# Side-chain swaps in a minibinder against hemolysin-coregulated protein

The target is hemolysin-coregulated protein from Alteromonadales.

Target sequence: MAIYLEFEGIKGNVTAEGFENHVLVDSVSFGVSRGLTMESGKMANREVGKPNVSEVSLTKKADNSVSALFKEAVSGSSGKKVTLKFVRTGSDKVEEFMQYALQDCLVSSYHIAADGDEEPTENLTLSFSKCEINYTDYDGSNKSGSPQRAGYDLTSAKAL

Starting binder sequence: GRLMTEAELRERVRAIAARYPNVTLTIERIPAPSPARADEPAYELDMVKHPKADGSDRERRFNMRGNARLVQLHIRLLEEALRQ

Computed backbone of the complex, before any changes:
Amino acid sequence: MAIYLEFEGIKGNVTAEGFENHVLVDSVSFGVSRGLTMESGKMANREVGKPNVSEVSLTKKADNSVSALFKEAVSGSSGKKVTLKFVRTGSDKVEEFMQYALQDCLVSSYHIAADGDEEPTENLTLSFSKCEINYTDYDGSNKSGSPQRAGYDLTSAKAL
Amino acid sequence: GRLMTEAELRERVRAIAARYPNVTLTIERIPAPSPARADEPAYELDMVKHPKADGSDRERRFNMRGNARLVQLHIRLLEEALRQ
Repeated sequence: MAIYLEFEGIKGNVTAEGFENHVLVDSVSFGVSRGLTMESGKMANREVGKPNVSEVSLTKKADNSVSALFKEAVSGSSGKKVTLKFVRTGSDKVEEFMQYALQDCLVSSYHIAADGDEEPTENLTLSFSKCEINYTDYDGSNKSGSPQRAGYDLTSAKAL
Repeated sequence: GRLMTEAELRERVRAIAARYPNVTLTIERIPAPSPARADEPAYELDMVKHPKADGSDRERRFNMRGNARLVQLHIRLLEEALRQ
């Protein structure tokens, strides 16, 4: 299983057919939480806040995308479309089985560590306004099945 | 290009922080990442770009650890990125 990143306007080193110039990602994490608020001195009610979707955190080895991702982190002002694609080995080639499509992405933090023994490692966090998850089952013909879709729009605080 | 001395790197960092008041930028010398590289200085470069008072942008962070050549490259890239 591999994770490929498609960041609008940025090229990486992936050469797999159908995923050329994507960025290879080692790990991805994010979650959803809901804040609870309590007024001082009142325990009878617990206010349930709007869901908070954490920023996406990802790790990668340094590649061709270093300068462009750095510039996005420091001075990117317009959100970009970012898609994380989860692929697996199929019968003939790698196949995408799930993707997270993030809208209006900004790189909110960027960390690089270089120890001189390997390629530098990078950790990024992505802020976004909307997330859509697409999952695809294959029917045994190496063609996609019906996608499953779920998402959340942070600008409107609504489920998609 | 020519590798900058630690004093030159620190002066560049100070100049960036002076020019961009919404940017906190620091450089610190750190222990070598391995004994095989003990004679090569390593640094941590850390930036926080604070949002403007009018709320028109978001906090941005950059951090790196690396040798002087890598730090010098990223200081130059940072100067270019902040100039836009």

All structures, and all judgments of whether a swap helps, harms or preserves binding, come from computation rather than measurement.

## Lysine in place of Arg65

Binder Arg65, in the third strand, forms backbone hydrogen bonds with target Ile112 and Ala114. With lysine here, predicted binding is essentially unchanged, and the starting design remains the template for further swaps. The bonds persist, as expected of strand pairing that runs through the main chain.

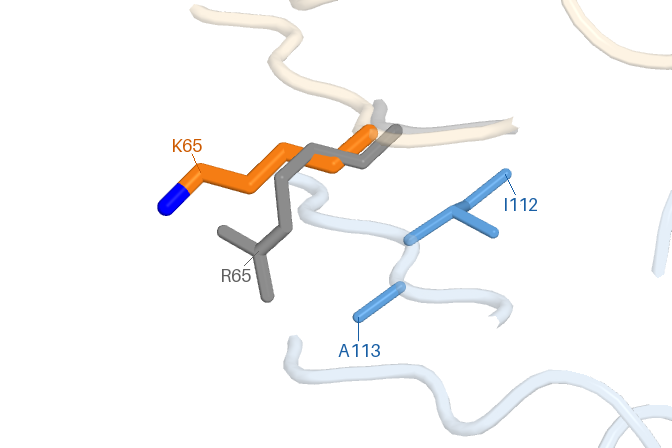
Lysine (orange) in place of binder Arg65 (gray), with target Ile112 and Ala113 (blue). Each close-up shows one of several predicted models, with close polar atoms joined by dashes; the description keeps to bonds found in a majority of the models.

## Phenylalanine in place of Leu70

Leu70, in the binder's second helix, only grazes target Ala114. The phenylalanine variant is predicted to bind better and becomes the template. Its ring packs against target Ile112, Ala114 and Pro120, although binder Phe62 loses contact with Ile112. The larger side chain probably covers nonpolar surface that leucine leaves exposed.

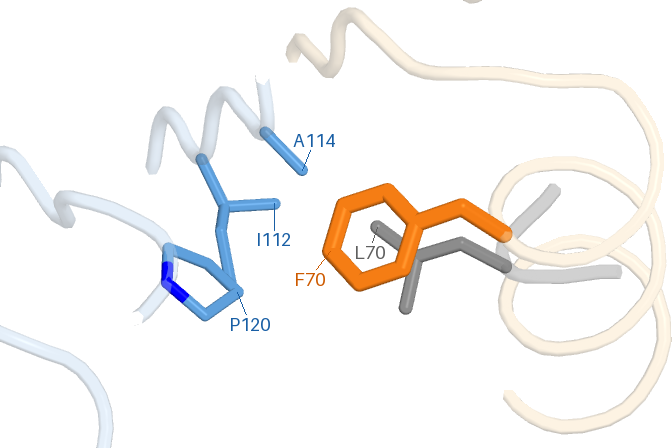
Phenylalanine in place of binder Leu70, with target Ile112, Ala114 and Pro120.

## Aspartate, lysine and glutamate in place of Arg37, Glu59 and Arg65

In the template, binder loop residue Arg37 hydrogen-bonds to the backbone of target Asp115 and Gly116 and forms a salt bridge with Asp117. Binder Glu59 brushes target Ser108, while Arg65 adds packing on target Ala113 to its strand pairing.

Together, the three swaps are predicted to diminish binding, and none is kept. Binder Asp37 hardly reaches target Asp115, Lys59 remains marginal, and Glu65 keeps the pairing but loses the packing. Trading a salt bridge for negative charge beside an acidic target loop is a plausible cause, though no swap is isolated.

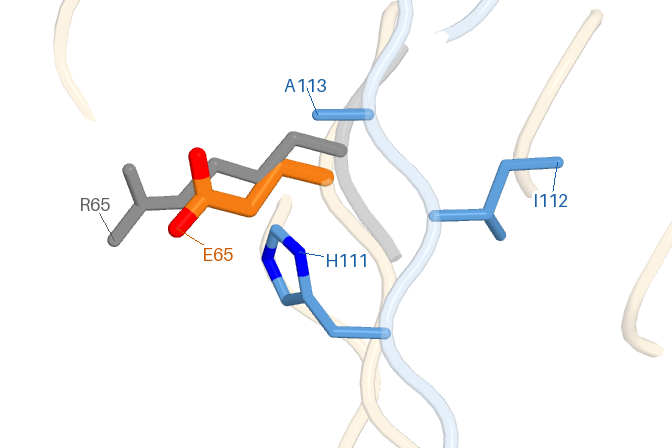
Glutamate in place of binder Arg65, with target His111, Ile112 and Ala113.

## Leucine in place of Lys52

Lys52 lies in a binder loop and has no consistent contact with the target. Leucine is predicted to bind about equally well and is not adopted. It finds no partner either, so its hydrophobicity apparently adds nothing.

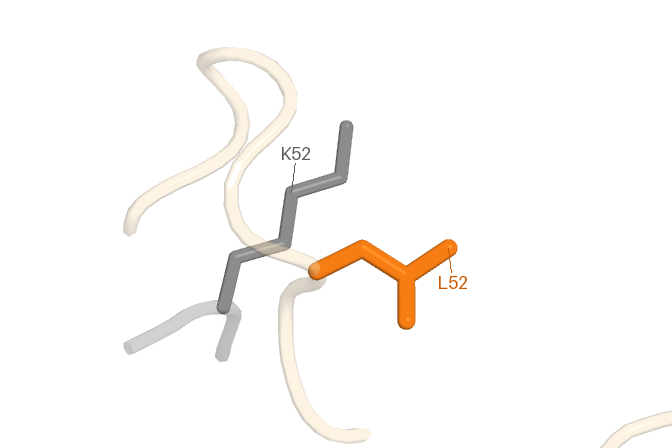
Leucine in place of binder Lys52, with no target residue close enough to draw.

## Alanine in place of Arg19

Arg19, in the binder's first helix, makes no lasting target contact. Shortening it to alanine leaves predicted binding much as it was, and the template stands. Alanine likewise stays clear of the interface.

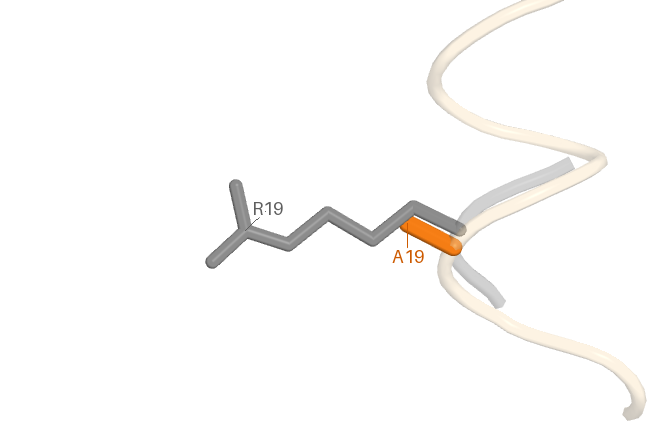
Alanine in place of binder Arg19, with no target residue nearby.

## Phenylalanine in place of His74

His74, in the binder's second helix, rests against target Phe70. Phenylalanine here is predicted to boost binding greatly, and this variant becomes the template. The new ring contacts target Val66, Phe70, Tyr110 and Ile112, spanning the target's helix and strand. A larger, wholly nonpolar ring probably suits this hydrophobic pocket better than histidine, whose nitrogens are costly to bury without hydrogen-bond partners.

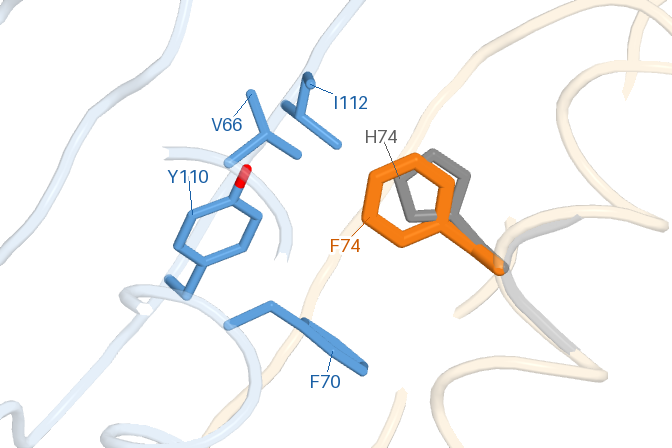
Phenylalanine in place of binder His74, with target Val66, Phe70, Tyr110 and Ile112.

## Glutamine in place of Lys49

From the binder's second strand, Lys49 hydrogen-bonds to the backbone of target Val74. The glutamine variant is predicted to bind worse and is set aside. Glutamine keeps the hydrogen bond, so the contacts alone do not explain the loss. Charge may matter: Val74 lies near the C-terminal end of a target helix, where exposed carbonyls favor a positive neighbor.

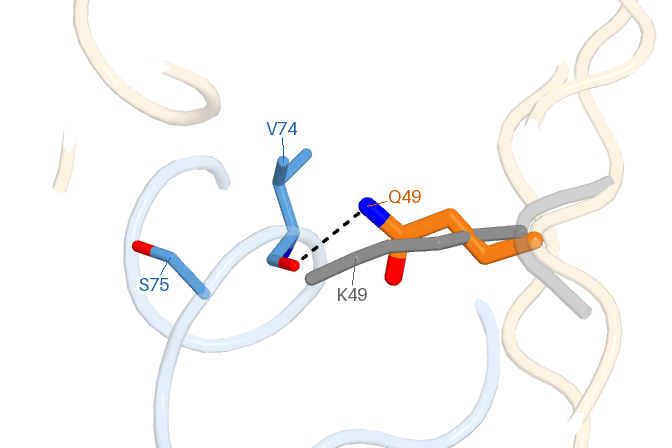
Glutamine in place of binder Lys49, with target Val74 and Ser75.

## Asparagine, proline and alanine in place of Ser34, Arg58 and Val71

In the binder's loops, Ser34 lightly touches target Asp117 and Arg58 hydrogen-bonds to target Ser127. Val71, in the binder's second helix, has no regular target partner. This combination is predicted to bind better, and all three swaps enter the template.

Binder Asn34 hydrogen-bonds to target Asp117 and the backbone of Asp115, while Pro58 gives up the Ser127 bond and packs on target Leu106. Binder Ala71 stays out of contact, and Arg60 gains a hydrogen bond to the backbone of target Val107. Either loop could contribute, but this variant cannot apportion the credit.

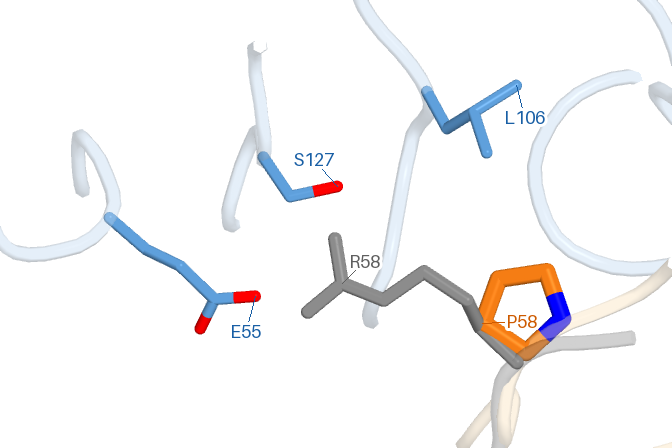
Proline in place of binder Arg58, with target Glu55, Leu106 and Ser127.

## Tyrosine in place of Lys49

Binder Lys49 still donates its hydrogen bond to the backbone of target Val74. Tyrosine is predicted to diminish binding, so lysine stays. The ring packs on Val74 without making that bond, and binder Pro58, Arg60 and Ala81 lose their respective contacts with target Leu106, Val107 and Ser75. Both tyrosine and glutamine remove the positive charge, which may be their shared drawback.

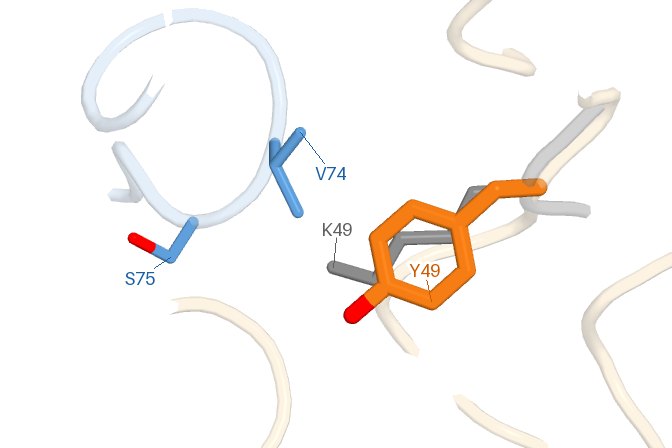
Tyrosine in place of binder Lys49, with target Val74 and Ser75.

## Glutamate in place of Arg69

Arg69 belongs to the binder's second helix and does not steadily engage the target. Reversing its charge has no appreciable effect on predicted binding, and the template is retained. Glutamate also lacks a target partner, which probably explains the tolerance.

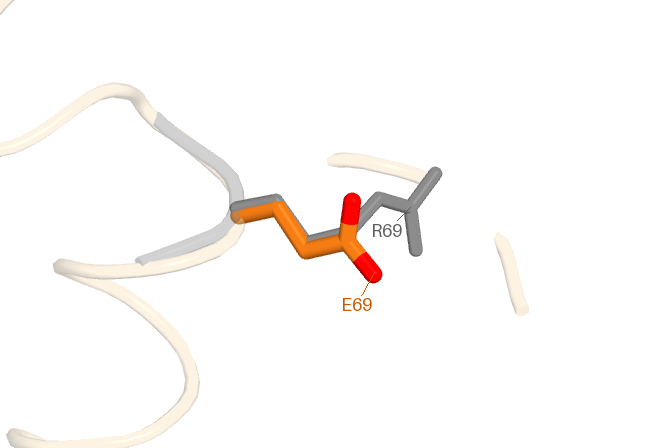
Glutamate in place of binder Arg69, with no target residue in range.

## Leucine in place of Phe74

In the current template, binder Phe74 packs against target Phe70, Tyr110 and Ile112. The leucine variant is predicted to bind far worse and is dropped. Leucine still meets Phe70 and Ile112 but, like histidine, misses Tyr110. Hydrophobicity alone therefore seems insufficient, and the pocket appears to need the reach and flat face of the phenyl ring.

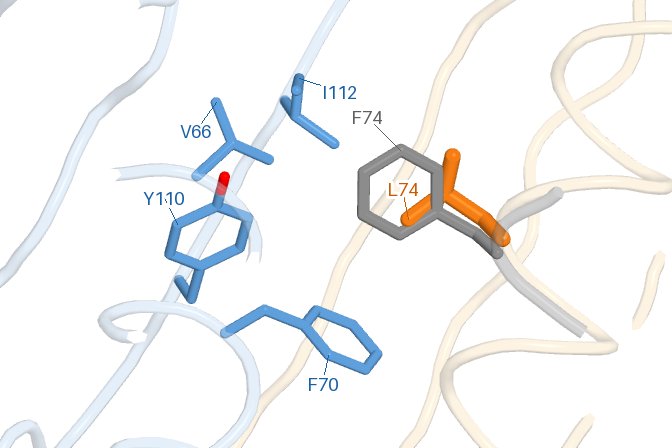
Leucine in place of binder Phe74, with target Val66, Phe70, Tyr110 and Ile112.

## Serine in place of Ala32

Binder loop residue Ala32 has no persistent target contact. Predicted binding holds level with serine, and the template keeps alanine. The added hydroxyl finds no steady partner on the target.

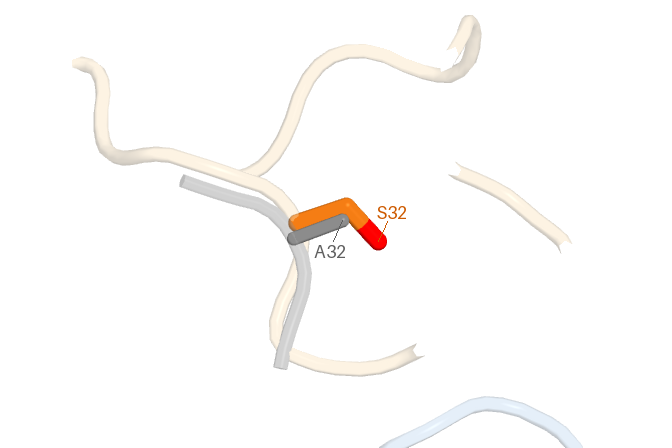
Serine in place of binder Ala32, with no target residue close by.

## Serine in place of Asn34

Binder Asn34 hydrogen-bonds to target Asp115 and Asp117 and packs on the former. Restoring the original serine is predicted to preserve binding, and asparagine stays in the template. Serine only skims Asp117, so the lost bonds seem to be worth little, perhaps because water competes for them. The earlier combined gain thus more likely comes from the swaps at binder position 58, position 71 or both.

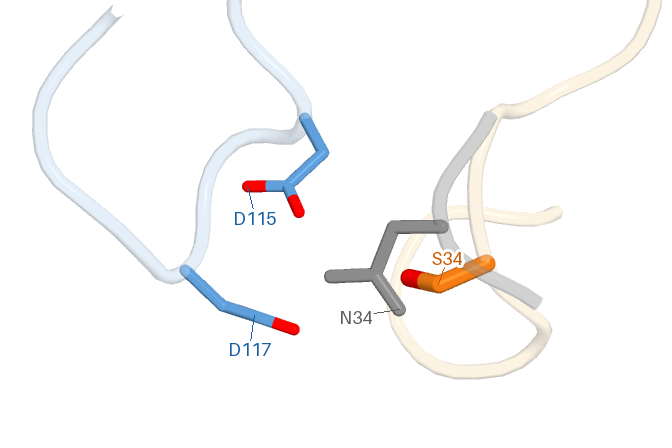
Serine in place of binder Asn34, with target Asp115 and Asp117.

## Arginine in place of Leu78

Leu78, in the binder's second helix, packs on target Phe70 and Val74. Arginine is predicted to diminish binding severely and is not carried forward. The variant cannot be placed reliably on the target, so its contacts are unknown. Forcing a long, charged side chain against this nonpolar patch probably disrupts the interface core.

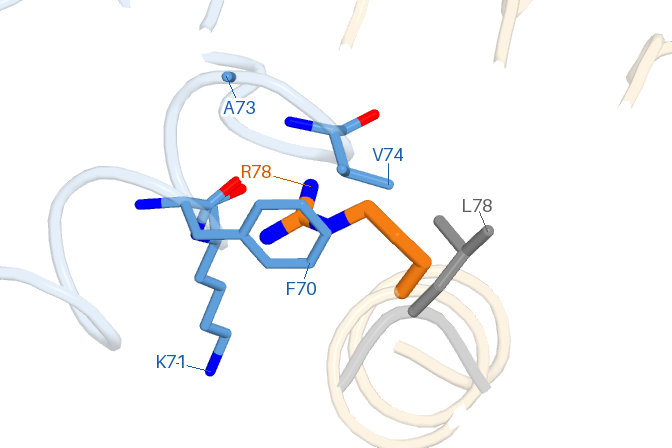
Arginine in place of binder Leu78, overlaid on the template's pose, with target Phe70, Lys71, Ala73 and Val74.

## Methionine in place of Pro58

Binder Pro58 sits against target Leu106. With methionine, the design is predicted to bind about as well, and proline is retained. Methionine keeps that contact and extends to target Ser108 and Ser127, without evident benefit. Packing on Leu106 may be what counts, with no particular need for proline's rigidity.

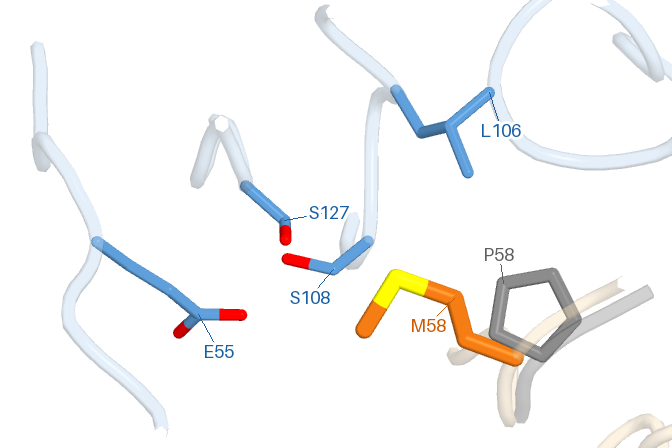
Methionine in place of binder Pro58, with target Glu55, Leu106, Ser108 and Ser127.

## The final design and what the target favors

The best design is the last template, carrying Asn34, Pro58, Phe70, Ala71 and Phe74. It is predicted to bind far better than the starting design, with a confidently modelled interface.

Final binder sequence: GRLMTEAELRERVRAIAARYPNVTLTIERIPAPNPARADEPAYELDMVKHPKADGSDPERRFNMRGNARFAQLFIRLLEEALRQ

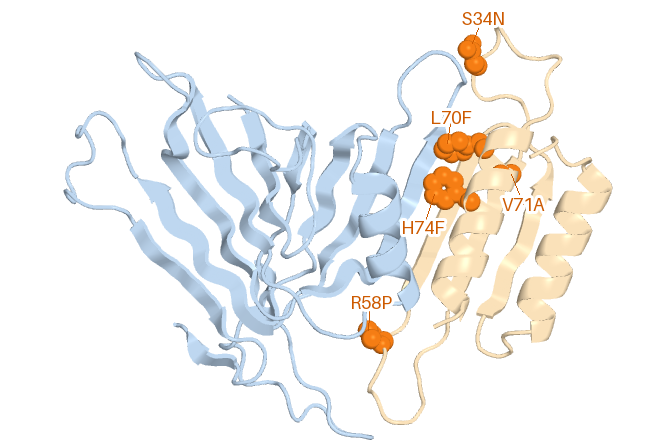
The final complex, with the target pale blue, the binder pale orange and side chains that differ from the start as orange spheres.

The predictions favor a binder that pairs with the target's strand while covering the hydrophobic surface beside it. Binder Arg61, Asn63 and Arg65 supply the backbone pairing along target Ser108 to Ala114, and position 65 also accepts lysine. The clearest gains come from phenylalanine at binder position 74, against target Phe70, Tyr110 and Ile112, and at binder position 70, against target Ile112, Ala114 and Pro120. Binder Leu78 extends this nonpolar core to target Val74.

Around the core, the predictions favor lysine at binder position 49, near the end of the target helix. Less certainly, they support a nonpolar residue at binder position 58 against target Leu106, and arginine at binder position 37 beside target Asp117. They argue against leucine or histidine at binder position 74, arginine at 78, neutral replacements at 49, and the combined charge reversals at 37, 59 and 65. Extra hydrogen bonds from binder position 34, and the swaps tried at 19, 32, 52 and 69, make little predicted difference.